The target was the Receptor L-domain domain-containing protein of Emiliania huxleyi, possibly a single domain of it.

Target sequence: MQVRGNTNLASLAMPNLSDLYGYIDVHNNAKLASLTMNNLFLVDGGIISVLDNPNLASLTMPSLGGGSWWNIIVDPKPATCNVGLYTC

Starting nanobody, numbered sequentially along the chain: EVQLVESGGGLVQPGGSLRLSCTASGMVSNIQAMGWYRQAPGNQRELAATIRVGKPIRYADSVKGRFTISRDKNTVYLQMNSLKPEDTAVYYCHLLQRISPDYPRHYWGQGTQVTVSS

Structure prediction before any mutation:
């Protein structure tokens, strides 16, 4: 899933996503302030990439448990970054 | 608050078997997942196997067919067969409790060492 170059997107939530068997790419969204995935637990064989969102204030994935062969990359880091047991 | 106590680790030769167990105590309501993670020296902690409420059992690709996870109420087991040197790690019991949608809590055991060497 890619969410790139949105000039007016202010928030993004995926409350029902629990299993990711690929990648999430949230890149270069100028107004994006909040990104939430409260039920995401499994990330398997993929990358969560949250890059170059200059106004991002909050990233939350509080249930994140990881998986096999996965990574999370967040830059710049928002002031609120709750990714379960993993480091933003 | 939940406490996890693991047992069953040890030293075993390649091809051998071990069975890990972990019992949760305390406020054990609303368990959404129980499972096992492992951490080898110099590596990040990674998922080995997990049982989630309402989801298929998930195994890491590296252990499929050799490890079997099971759960009986507040106790989770990991049967580890055909062990290889690359399975050498500290194995941590994990529990995810979700009292409300906005309030998930992760709990970990102290870890039990599994060493596979000839």
């Amino acid at each position: 899933m890619q969410v790139r170059g949105n000039t007016n997107l202010a928030s993004l939530a995926m409350p029902n996503l629990s299993d990711l068997y690929g990648y999430i790419d949230v890149h270069n969204n100028a107004k994006l302030a909040s990104l939430t995935m409260n039920n995401l637990f499994l990330v398997d064989g993929g990358i969560i990439s949250v890059l170059d969102n200059p106004n991002l204030a909050s990233l939350t994935m509080p249930s994140l448990g990881g998986g096999s062969w996965w990574n999370i990359i967040v830059d710049p880091k928002p002031a609120t970054c709750n990714v379960g047991l993993y480091t933003c | 608050e939940v406490q996890l106590v693991e047992s069953g680790g040890g030293l075993v030769q390649p091809g051998g078997s071990l069975r890990l167990s972990c019992t949760a105590s305390g406020m054990v309501s609303n368990i959404q997942a129980m499972g096992w993670y492992r951490q080898a020296p110099g590596n990040q902690r990674e998922l080995a196997a997990t049982i989630r409420v309402g989801k298929p059992i998930r195994y890491a690709d590296s252990v499929k067919g050799r490890f079997t996870i099971s759960r009986d109420k507040n106790t989770v087991y990991l049967q580890m067969n055909s062990l290889k040197p690359e399975d050498t790690a500290v194995y941590y019991c994990h529990l995810l409790q979700r009292i409300s949608p906005d309030y998930p809590r992760h709990y970990w055991g102290q870890g039990t060492q599994v060493t596979v060497s000839s």

All structures and effects on binding were computed by a predictive model, not measured.

The first variant, K55F/R58W in CDR2, scored far above the starting design. Binder K55 had hydrogen-bonded to target S18, whereas F55 lay against S18 and D19. W58 gave up the arginine's salt bridge with target D44 for a hydrogen bond, and covered L42, D44 and G67. An indole offers both a broad face and a hydrogen-bond donor, which may suit this partly polar patch. The pair became the incumbent, the design to beat.

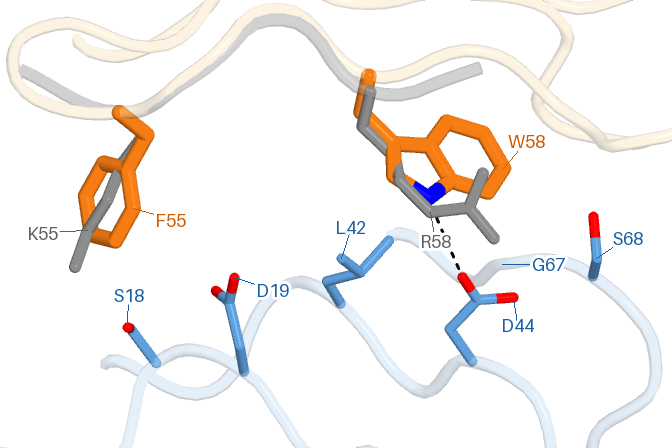
K55F/R58W near target S18, D19, L42, D44 and G67, with old side chains gray, new ones orange and target residues blue. Only one of the repeated predictions is pictured each time, with dashes for its possible hydrogen bonds; some don't hold up in repeat predictions, and the text doesn't count them.

P101M/D102T, in CDR3, scored level with the incumbent and was not kept. Binder P101 had only grazed target N38, while D102 had hydrogen-bonded to it. Neither new residue made a lasting contact, so that bond appeared dispensable.

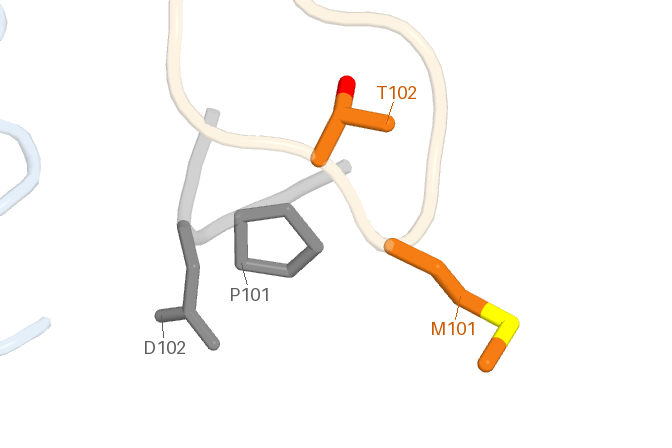
P101M/D102T, with the old binder overlaid on the new pose and no target residue near enough to draw.

W58K/R98S was predicted to bind worse. Binder K58 formed a salt bridge with target D44 and still touched L42, but did not reach G67. In CDR3, the short S98 lost the arginine's hydrogen bonds to target N39, S63 and the N38 backbone. Either loss could have been responsible.

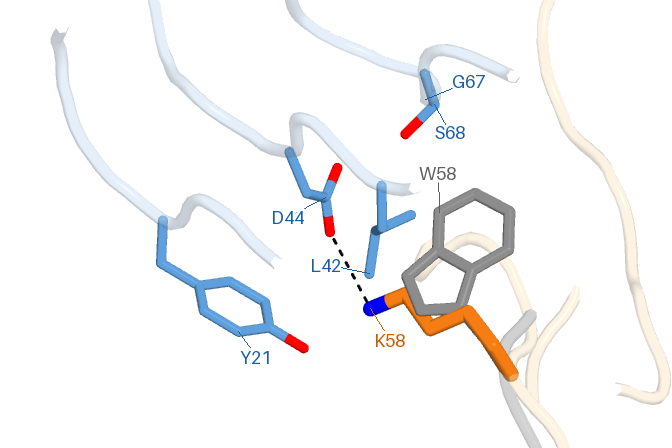
W58K beside target L42, D44, G67 and S68.

F55R/H106I was strongly disfavored by the calculation. Binder R55 traded the ring's packing for a hydrogen bond to target S18. In CDR3, H106 had bonded to the backbone of target P62 and rested against S63 and L85; I106 kept only the S63 contact. Isoleucine's side chain cannot donate a hydrogen bond, a plausible part of the cost.

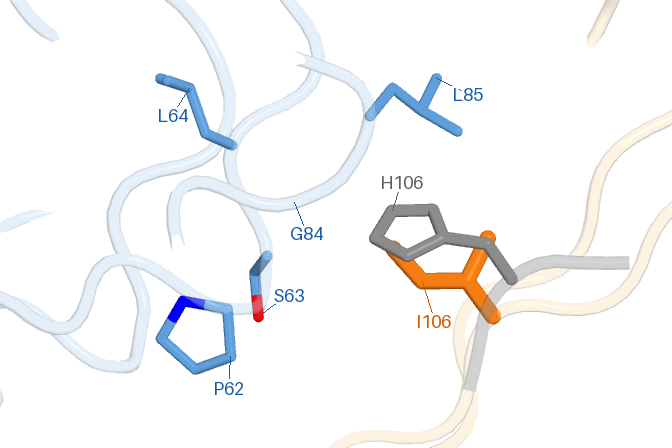
H106I beside target P62, S63 and L85.

W58R/H106A scored far below the incumbent. The replacements removed the binder's indole from target L42, D44 and G67 and its imidazole from P62, S63 and L85. The model could not place this variant reliably, so there were no new contacts to interpret.

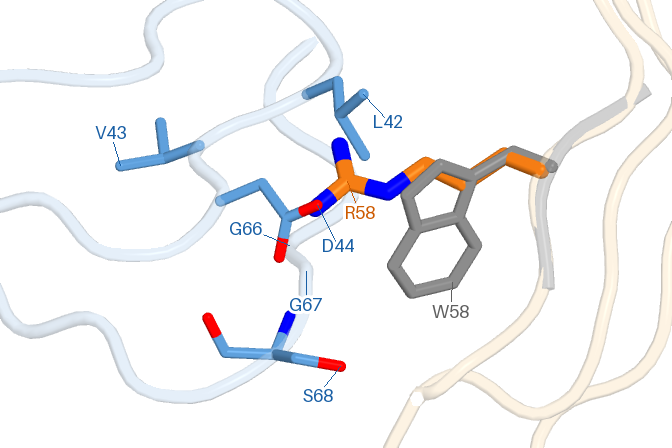
W58R overlaid on the earlier design's pose, near target L42, D44 and G67.

L96G/R98Y, in CDR3, was disfavored by the calculation. Binder L96 had leaned on target F41, which glycine could not do. Y98 merely brushed target N39, F41 and S63, reproducing none of the arginine's hydrogen bonds. The binder's framework Y37 also lost its bond to the target G65 backbone, and new contacts from binder D61, P101 and P104 apparently did not compensate.

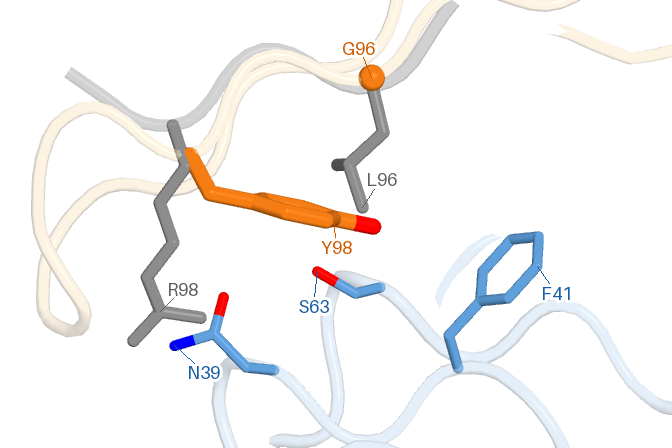
L96G/R98Y near target N39, F41 and S63, with the old binder overlaid on the new pose.

F55R/W58R was predicted to bind much worse. Both binder arginines found salt bridges, R55 with target D19 and R58 with D44. However, the aromatic packing was gone, and binder L47 and T50 lost contact with target F41. Exposed charge pairs compete with water, which may explain why they were a poor exchange for buried surface.

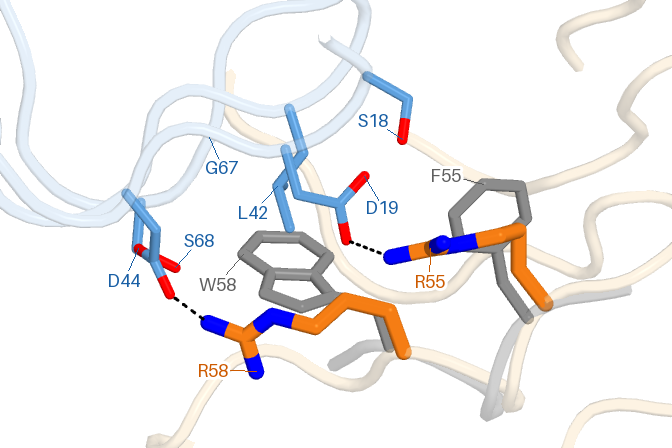
F55R/W58R near target S18, D19, L42, D44 and G67.

T50I/P104N scored below the incumbent. In CDR2, binder I50 touched target F41 just as threonine had. In CDR3, N104 exchanged the proline's packing on target P62 for a hydrogen bond to S63, while binder R98 lost its own bond to that serine. One polar partner thus seemed to displace another, and the loop may have missed proline's rigidity.

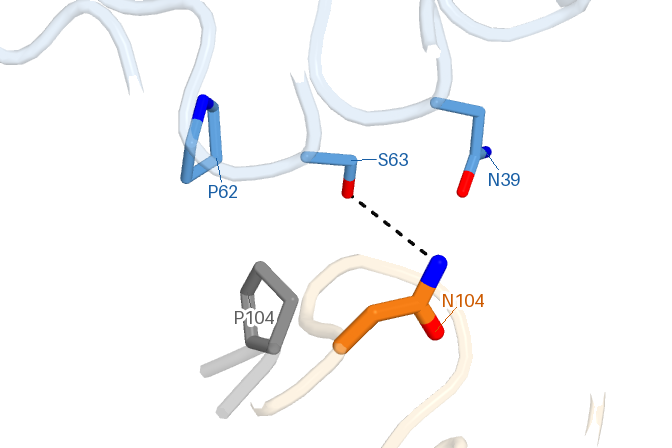
P104N beside target N39, P62 and S63.

Q32N/L96M was predicted to bind better and became the incumbent. Binder position 32, in CDR1, made no persistent target contact with either side chain. M96 preserved the leucine's contact with target F41 and also reached S63. Methionine's longer, flexible chain may have fitted this space better, although an indirect effect of N32 could not be excluded.

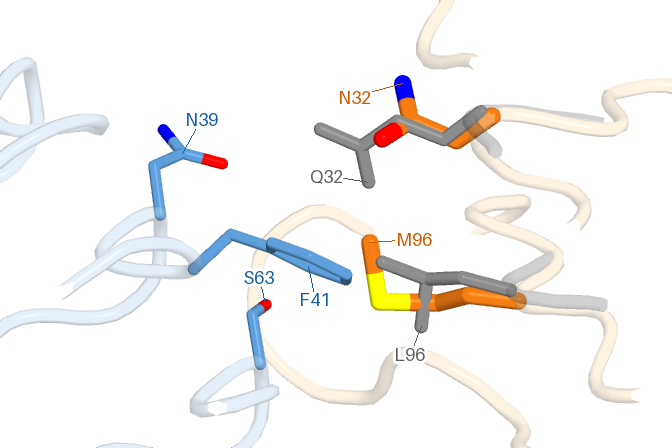
Q32N/L96M, with target N39, F41 and S63.

R52K/D102E scored far below the new incumbent. In CDR2, binder R52 had combined a salt bridge to target D19 with packing on F41. K52 stayed on F41 but bonded to the target N39 backbone instead of D19. Binder E102 lost the hydrogen bond to target N38, barely reaching that residue and P62. Since that bond had seemed expendable earlier, the missing salt bridge was the likelier cause.

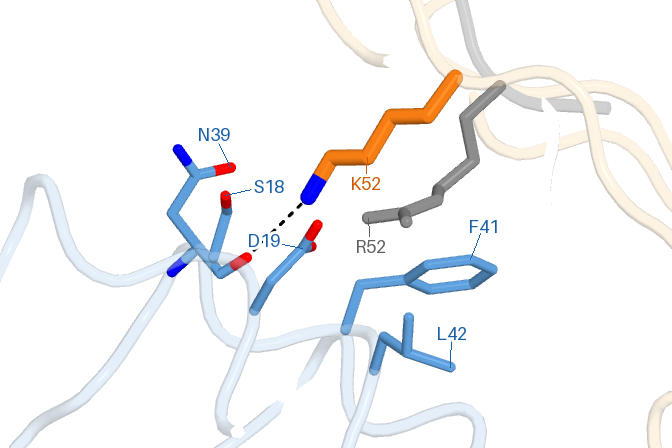
R52K near target D19, N39 and F41.

F55L/P104Y was strongly disfavored. Binder L55 fell out of contact with target S18 and D19, and Y104 lay against N39 rather than on P62 and S63 as proline had. Binder M96 and R98 lost their contacts with target S63, and Y37 its bond to G65, suggesting that the disturbance spread beyond the replaced residues.

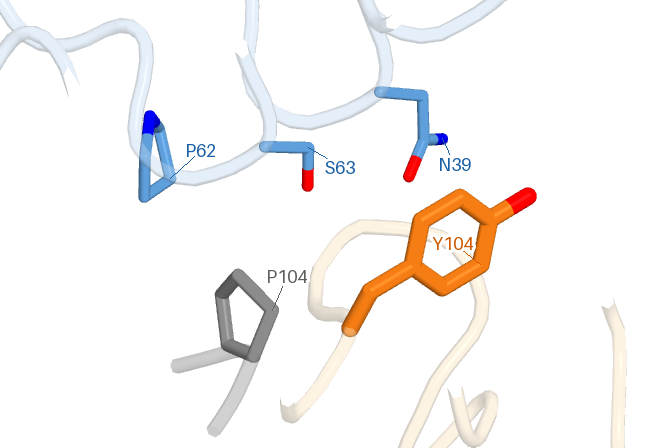
P104Y beside target N39, P62 and S63.

F55K/M96L scored about the same as the incumbent, which stayed in place. Binder K55 regained its hydrogen bond to target S18 in place of the ring's packing, and L96 touched F41 without reaching S63. This variant differed from the start only by N32 and W58. Neither F55 nor M96 therefore looked essential, and W58 emerged as the probable main source of the first gain.

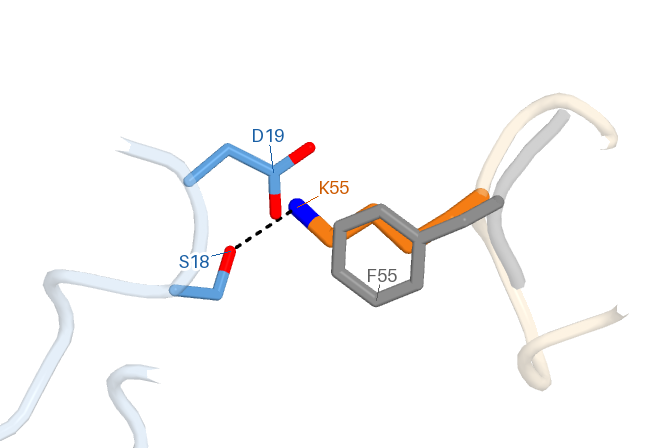
F55K beside target S18 and D19.

R52S/M96D was predicted to bind far worse, and no trustworthy pose was obtained. Binder R52 had bridged to target D19, and both it and M96 had rested on F41. Serine was probably too short for the arginine's role, and aspartate would have brought a charge against a nonpolar ring.

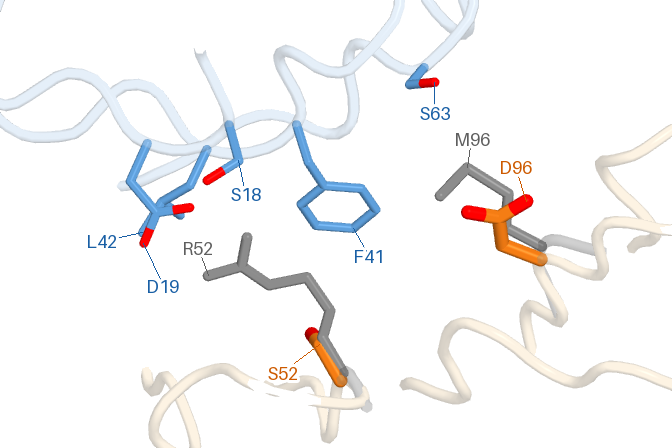
R52S/M96D overlaid on the earlier design's pose, near target D19, F41 and S63.

R52Y/P101R also scored far below the incumbent, again without a dependable placement. Binder Y52 could offer a ring to target F41 but no positive charge to D19. P101, only marginally in touch with target N38, had been replaced before without penalty, so suspicion fell mainly on position 52, though an arginine at 101 might have done its own harm.

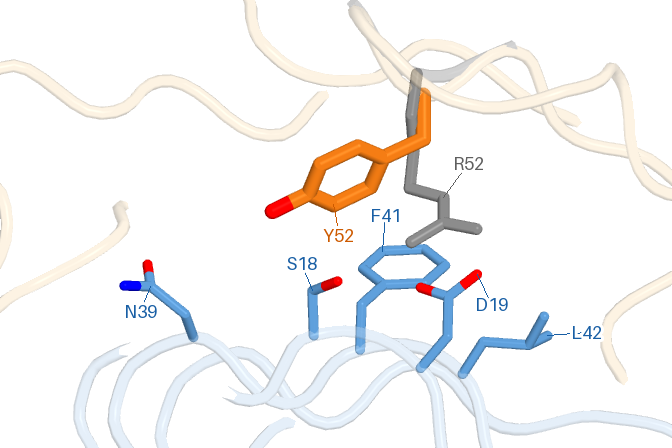
R52Y overlaid on the earlier design's pose, near target D19, N39 and F41.

I57P/Y59G was favored by the calculation and became the incumbent. These CDR2 positions flank binder W58, and neither held a steady target contact before or after. Nearby, the binder's framework D61 gained packing against target S68 and W69. Proline restricts a backbone and glycine frees it, so the pair may have reshaped this stretch, but the contacts gave no direct explanation.

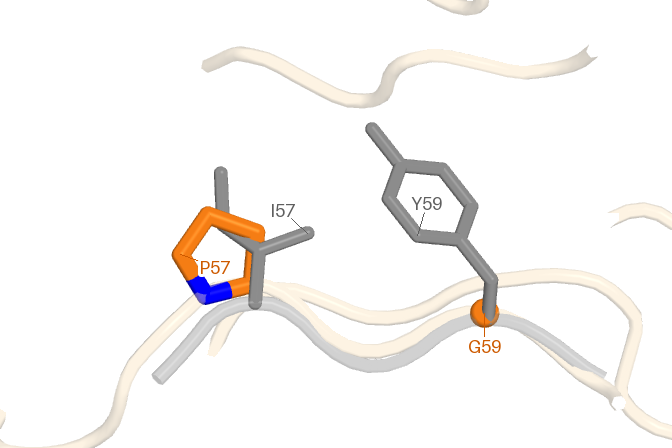
I57P/Y59G, with no target residue near enough to draw.

M96T/H106W was predicted to bind much worse. Binder T96 lost the methionine's contacts with target F41 and S63. W106 spread over target F41, S63 and L85 but lacked the histidine's bond to the P62 backbone, and binder R98 lost its bond to the N38 backbone. Extra aromatic surface apparently could not make up for these losses.

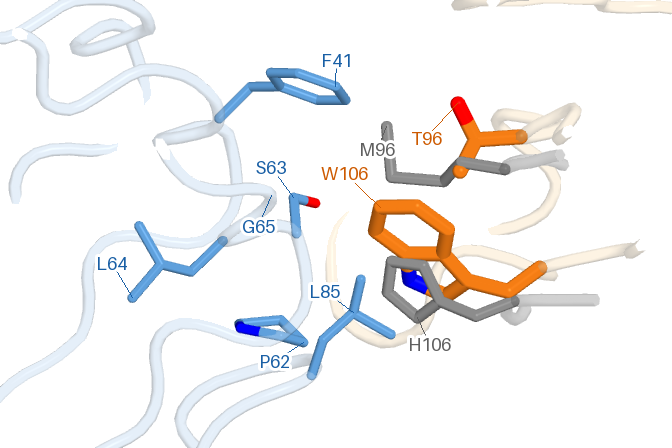
M96T/H106W near target F41, P62, S63 and L85.

The best design overall carried Q32N/K55F/I57P/R58W/Y59G/L96M. It scored far above the start, and its interface was modelled with confidence.

Final sequence: EVQLVESGGGLVQPGGSLRLSCTASGMVSNINAMGWYRQAPGNQRELAATIRVGFPPWGADSVKGRFTISRDKNTVYLQMNSLKPEDTAVYYCHLMQRISPDYPRHYWGQGTQVTVSS

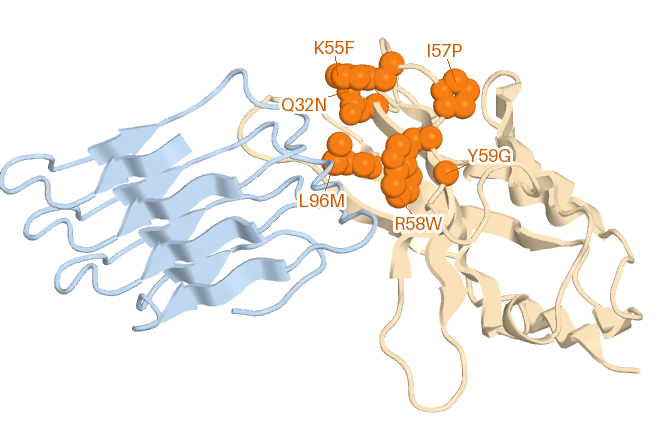
The final complex, with the target pale blue, the binder pale orange and side chains that differ from the start as orange spheres.

The predictions favored a binder that surrounded target F41 and made well-placed polar contacts with the neighboring loops. Because replacements came in pairs, preferences at single positions remained inferences. In CDR2, the binder did best with arginine at 52, reaching both target D19 and F41, and tryptophan at 58, covering L42, D44 and G67. Position 55 accepted phenylalanine or lysine, and proline at 57 with glycine at 59 helped, seemingly indirectly.

In CDR3, the calculation favored methionine or leucine at 96 against target F41, arginine at 98 bonding to N38, N39 and S63, proline at 104 on P62, and histidine at 106 bonding to the P62 backbone. Positions 101 and 102 tolerated some change. The binder's framework completed the predicted interface, with Y37 on target G65, W108 on L85, and D61 on S68 and W69, despite the nearby like charge of target D44.

The predictions argued against replacing binder R52, even with lysine, or disturbing R98, P104 and H106. They also disfavored small or charged residues at 96, and giving up the tryptophan at 58 for a salt bridge.